# Fitting a minibinder to a cupin's beta sheet

A protein surface that mixes oily and charged side chains asks two things of a binder: cover the nonpolar groups closely, and leave the charges with either water or a partner. This site on a cupin type-2 domain-containing protein from Micromonospora posed that problem across several strands and their neighboring loops. The binder was a 91-residue miniprotein with a sheet and a helix. All structures and binding effects described here were computed, not measured.

Target sequence: MHRALLPFPSAAPAPFEVARWSVAPKTSNDLDVHRSREVWIIVSGSGTLTWGANQTAVLRAGDIAAFESKVPHQIHNDGPDPLLAISLYWLQEGD

Starting binder: MKYKVREARIGDVKIVVYAPVIIGGDRYIRVVVREGKKVYIGVIREDKRGNVKIVLPIPVETDEPDEKVLEKAAEIFEKFLEYVERERRRR

Predicted starting complex, target first:
């Protein structure tokens, strides 16, 4: 059985960075393109994601989105409440 | 209370994200990140002010299949959330 004991605190760095961000009602965030790979975790609210060349999808609380390196992505909040999200992002070798 | 587990894959990296759990007004997001034999079992806390921090950083190296890894992660998450509840009450 390969289970680590629960350390508090741990010295081991995470393989990703974490950020929290939000998009106000009736606005978009900036179109973003970067070498890092990224996962969005939608915490509350909703929005219309545009990514890649012309792909679109509606994301709601509980949804996630995943972006390969250099894939453009942007979300527009059409709703009345803030869209809140957490990103995990990292550089992969060869990015 | 119902929640979903979401999964994503980017290249050789697999990411599992669990529905957030609210404890004491803070939001806890459980994740399992795997690249080959390297597994990271983590919990991210978002406090009421919007600050985020990794509060459970457990790296594991294993050949076990994903199903076994997720079973172990569930046990670890349960113990960690019980610990968080206990620490909140002690304050």

Each trial edited the working design, meaning the best binder so far, and was compared with it.

1. Tyr40Arg replaced a ring on the binder's fifth strand that lay against target Ala14, Pro15 and Phe16. Predicted binding was far weaker. The variant had no reliable placement on the target, probably because a flexible, charged side chain was a poor substitute for an aromatic face on this nonpolar loop.

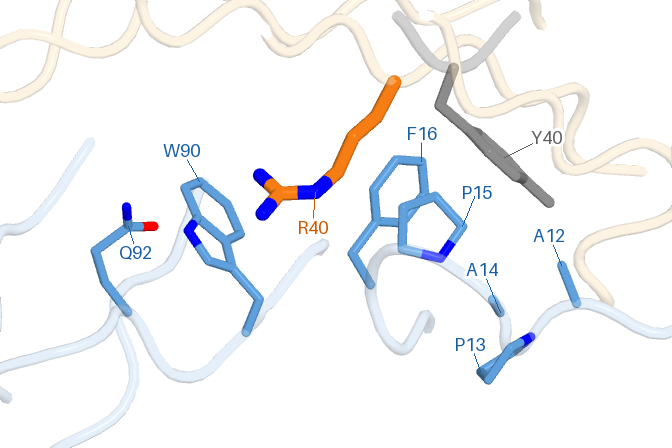
Tyr40Arg near target Ala14, Pro15 and Phe16, with the old side chain gray, the new one orange and target residues blue. Each close-up shows one of several predicted models, with close polar atoms joined by dashes; some don't hold up in repeat predictions, and the text doesn't count them.

2. Thr62Ser removed a methyl group from a binder loop residue that had no consistent contact with the target. The design ranked far lower. Serine made no lasting contact either, and binder Ile29 lost touch with target Ile86. These contacts did not readily explain so large a drop.

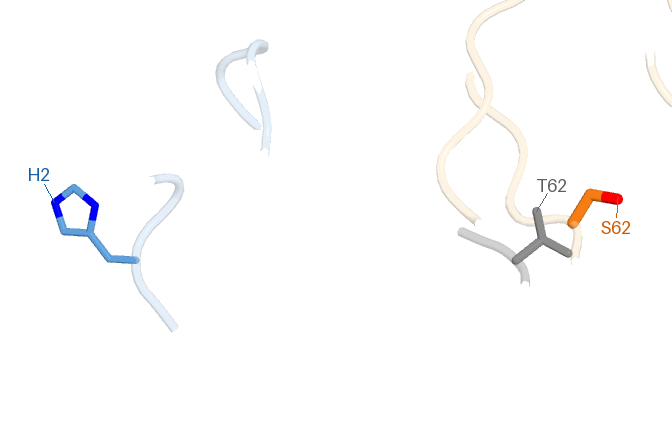
Thr62Ser, shown with target His2.

3. Ile10Val shortened a first-strand side chain nestled among target Arg37, Ala66, Glu68 and Trp90. The edit was predicted to improve binding and entered the working design. Valine kept the same neighbors, although binder Glu35 lost its hydrogen bond to target Gln92. The smaller branched group may have fitted this spot more comfortably.

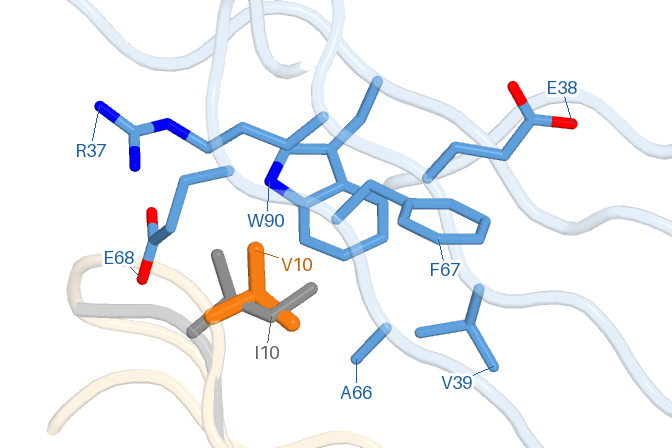
Ile10Val among target Arg37, Ala66, Glu68 and Trp90.

4. Glu46Pro changed a fifth-strand residue that rested against target Arg20 and formed a salt bridge with it. Computed binding went down. Proline still touched Arg20 but could not pair with its charge, and among other shifts, binder Arg6 lost its hydrogen bond to target Gly62. The missing charge and proline's poor suitability for strands could both have contributed.

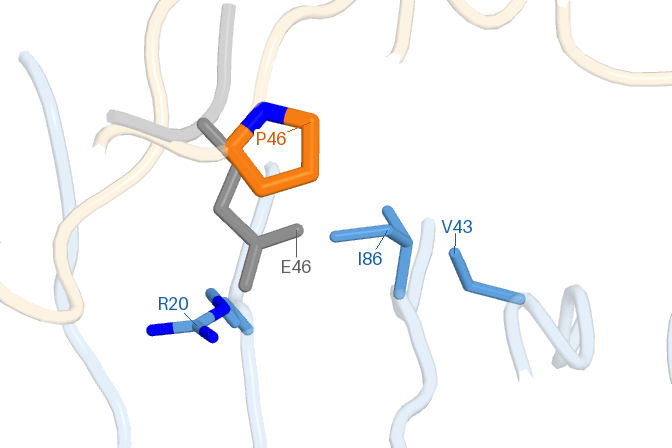
Glu46Pro with target Arg20, Val43 and Ile86.

5. Val52Gln put an amide on the sixth strand, where valine had met target Val18, Arg20 and Ile86. This was expected to reduce affinity sharply. No dependable bound arrangement emerged. Glutamine is longer and more polar than valine, and either property might have disturbed a close, largely nonpolar fit.

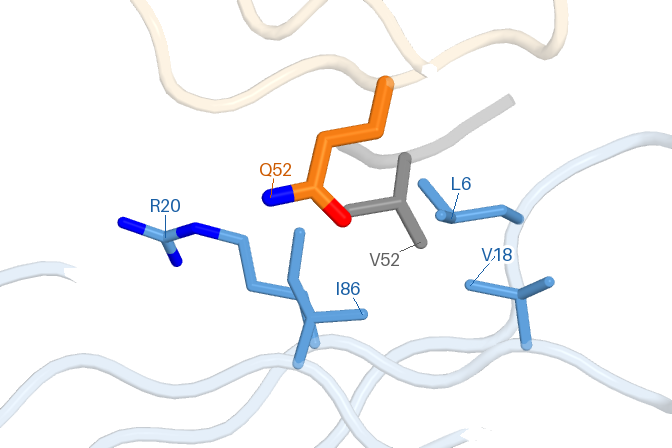
Val52Gln beside target Val18, Arg20 and Ile86.

6. Ile29Met exchanged a branched fourth-strand residue touching target Ile86 for a more flexible one. The variant ranked much lower. Methionine reached both Ile41 and Ile86 of the target, and other contacts appeared, but binder Arg27 left target Val43. Isoleucine's branching may have supported the strand in a way that extra reach could not replace.

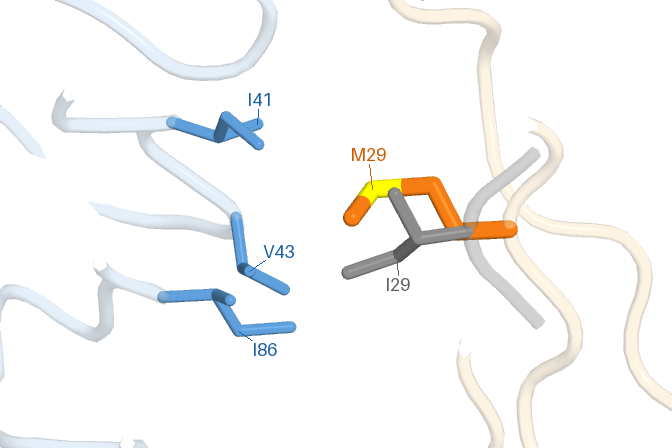
Ile29Met with target Ile41, Val43 and Ile86.

7. Gly50Met added a side chain on the sixth strand, where glycine only grazed target Arg20. Predicted binding was weaker. Methionine settled against Arg20, so the contacts alone did not account for the decline. The binder's backbone may have needed glycine's freedom to bend here.

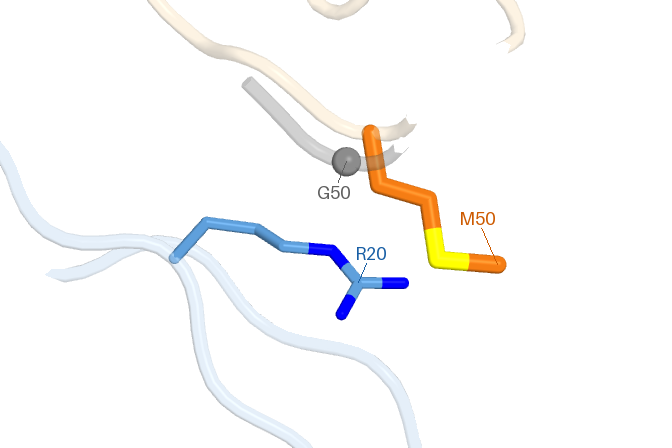
Gly50Met next to target Arg20.

8. Val52Met returned to the valine facing target Val18, Arg20 and Ile86, this time with a nonpolar replacement. Computed binding fell steeply. Methionine kept those partners and added Ala19, but binder Ile54 lost target Phe16 and Val18, and binder Ile58 lost target Phe8. Together with the glutamine result, this suggested that a long side chain fitted poorly here, whatever its polarity.

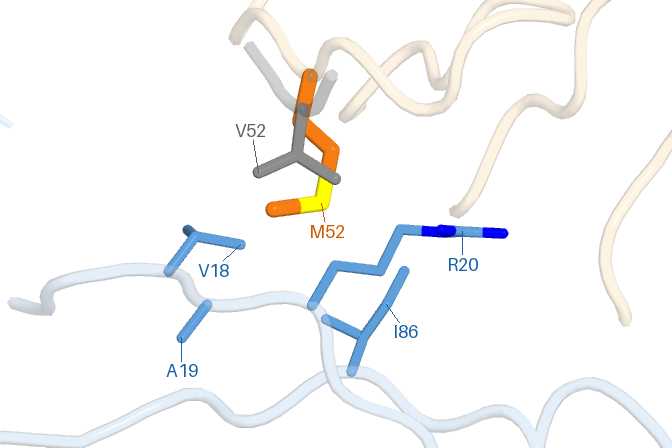
Val52Met against target Val18, Ala19, Arg20 and Ile86.

9. Arg6Met removed a charge from the first strand. The arginine had formed a salt bridge with target Asp63, donated a hydrogen bond to the backbone of Gly62 and leaned on Ile64. The edit was predicted to impair binding severely. The complex could not be modelled with confidence, plausibly because methionine could supply neither polar interaction.

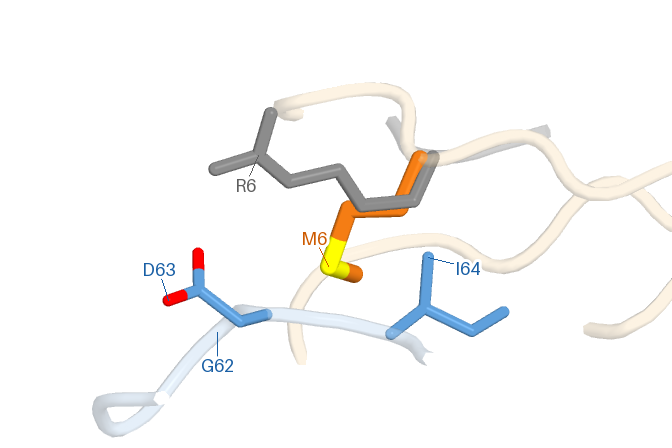
Arg6Met near target Gly62, Asp63 and Ile64.

10. Arg6Lys offered a different basic group to the same target residues, Gly62, Asp63 and Ile64. Predicted binding was essentially unchanged, and arginine stayed. Lysine kept the salt bridge and touched Gly62 and Ile64, though the hydrogen bond and some contacts with target Leu6 and Phe8 disappeared. The charge pair therefore seemed more important than the hydrogen bond.

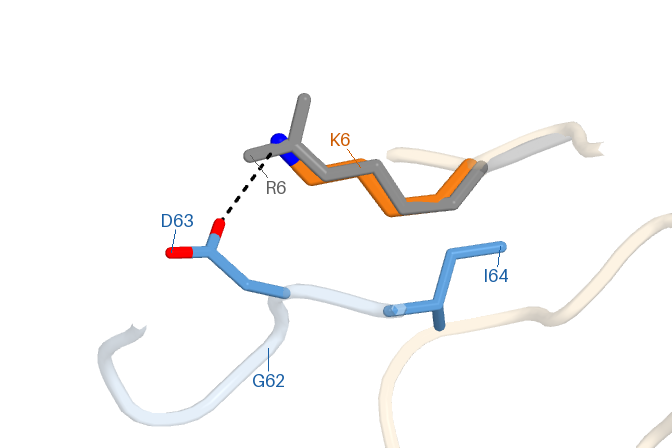
Arg6Lys with target Gly62, Asp63 and Ile64.

11. Gly11Trp placed an indole ring in a binder loop, at a glycine whose backbone hydrogen-bonded to target Glu68. The design ranked far lower, and no convincing complex was found. Tryptophan may have crowded the target or resisted a turn that glycine adopted easily.

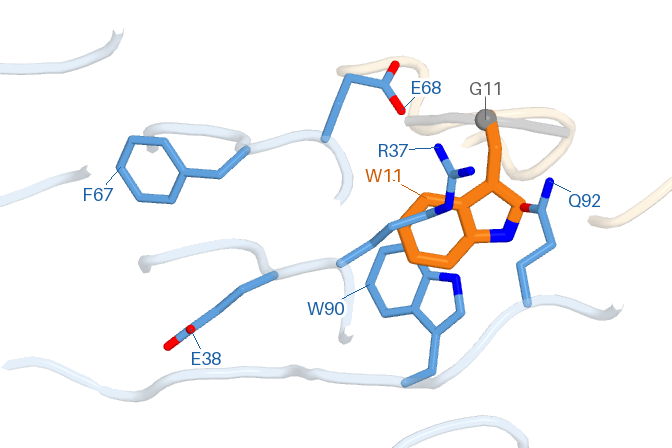
Gly11Trp laid onto the earlier design's pose, with target Arg37, Glu68 and Trp90.

12. Pro57Ser altered a sixth-strand residue that sat against target Ser10. Computed binding went up, and the edit joined Ile10Val in the working design. Serine hydrogen-bonded through its backbone to target Ser10, as proline had in the starting design, and also touched target Ala12 and hydrogen-bonded to its backbone. Binder Glu35 regained its bond to target Gln92. Unlike proline, serine can donate hydrogen bonds, which likely suited this loop's accessible backbone.

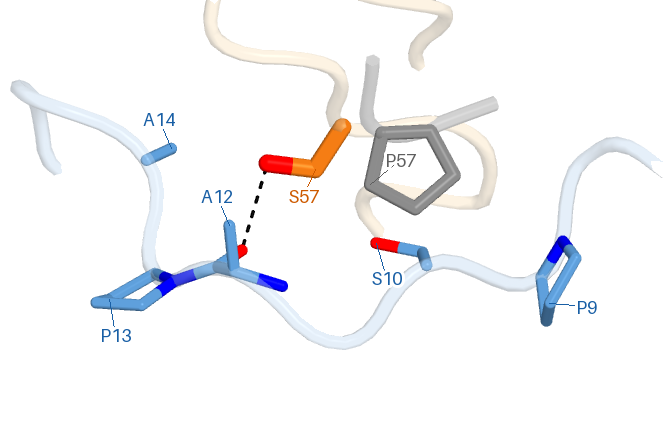
Pro57Ser alongside target Pro9, Ser10 and Ala12.

13. Arg6Tyr substituted an aromatic ring for the arginine that engaged target Gly62, Asp63 and Ile64. It was expected to reduce affinity greatly. Tyrosine touched only Gly62, leaving Asp63 without its salt bridge. Alongside methionine and lysine, this pointed to a need for positive charge at this position.

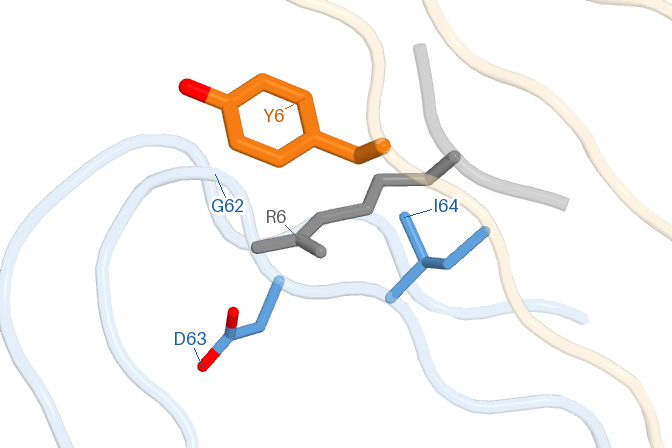
Arg6Tyr beside target Gly62, Asp63 and Ile64.

14. Tyr83Met edited a helix residue that had touched target Phe8 at the start but had no persistent contact in the working design. The variant ranked about the same and was not adopted. Methionine also found no steady partner, while binder Val31 picked up target Phe16. The position appeared to be peripheral.

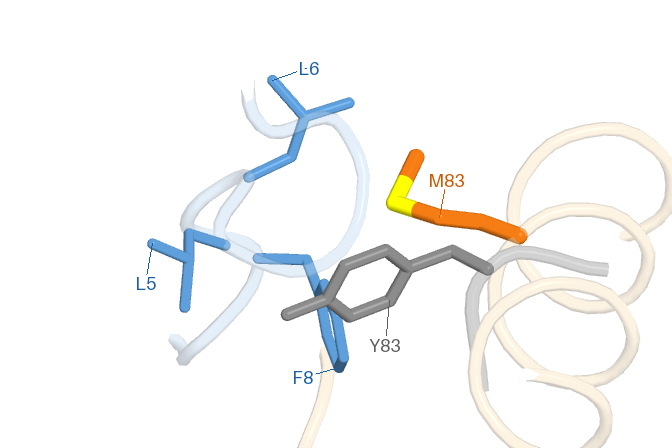
Tyr83Met with target Leu5, Leu6 and Phe8.

15. Val10Glu introduced an acid where valine contacted target Arg37, Ala66, Glu68 and Trp90. Predicted binding was much weaker. Glutamate merely brushed Glu68, and binder Gly11 lost its hydrogen bond to that residue. Binder Arg6 also lost its salt bridge, and binder Val33 parted from target Phe16. Repulsion from Glu68 and the cost of burying a charge probably outweighed any attraction to Arg37.

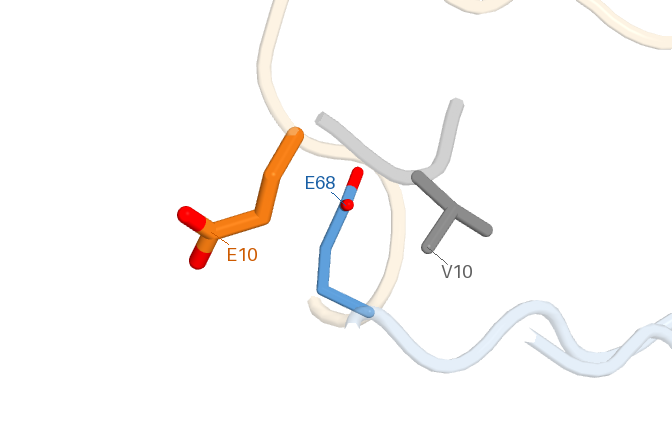
Val10Glu near target Glu68, with the old binder laid onto the new pose.

16. Ala8Val enlarged a first-strand residue resting on target Ile64. Computed binding held roughly level, so alanine remained. Valine reached target Val39 and Ala66 as well as Ile64. There seemed to be room for it, but touching more of the surface brought no clear benefit.

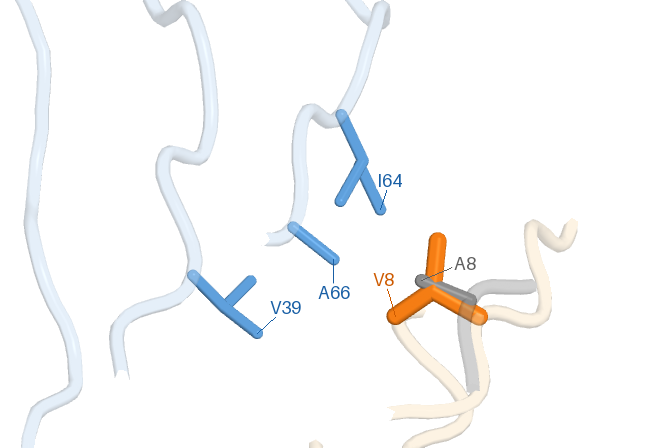
Ala8Val facing target Val39, Ile64 and Ala66.

The best design overall was Ile10Val/Pro57Ser. It ranked far higher than the starting binder, and its interface was predicted with confidence.

Final binder: MKYKVREARVGDVKIVVYAPVIIGGDRYIRVVVREGKKVYIGVIREDKRGNVKIVLSIPVETDEPDEKVLEKAAEIFEKFLEYVERERRRR

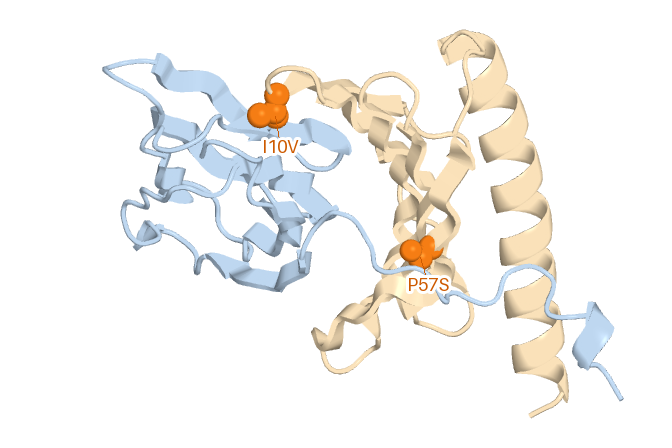
The final complex, with the target pale blue, the binder pale orange and the Ile10Val/Pro57Ser side chains as orange spheres.

Against this target, the predictions favored compact, branched, nonpolar side chains on the binder's sheet: Val10 by target Ala66 and Trp90, Ile29 on Ile86, and Val52 by Arg20 and Ile86. They also favored keeping the ring of binder Tyr40 on the target loop from Ala14 to Phe16. Binder Val13, Ile15, Val17 and Ile44 extended the nonpolar surface but were never edited.

Around that surface, the preferred polar groups had specific partners. These were arginine or lysine at binder position 6 for target Asp63, glutamate at 46 for target Arg20, and serine at 57 for target Ser10 and Ala12. Binder positions 8 and 83 tolerated the replacements tried.

The predictions argued against longer side chains at binder position 52, methionine at 29, an acid at 10, arginine at 40, loss of the charge at 6, proline at 46 and bulk in place of Gly11 or Gly50. They also favored leaving binder Thr62 alone, although it had no steady target partner. Overall, they rewarded matched size, paired charges and well-placed hydrogen bonds over simply reaching more of the target.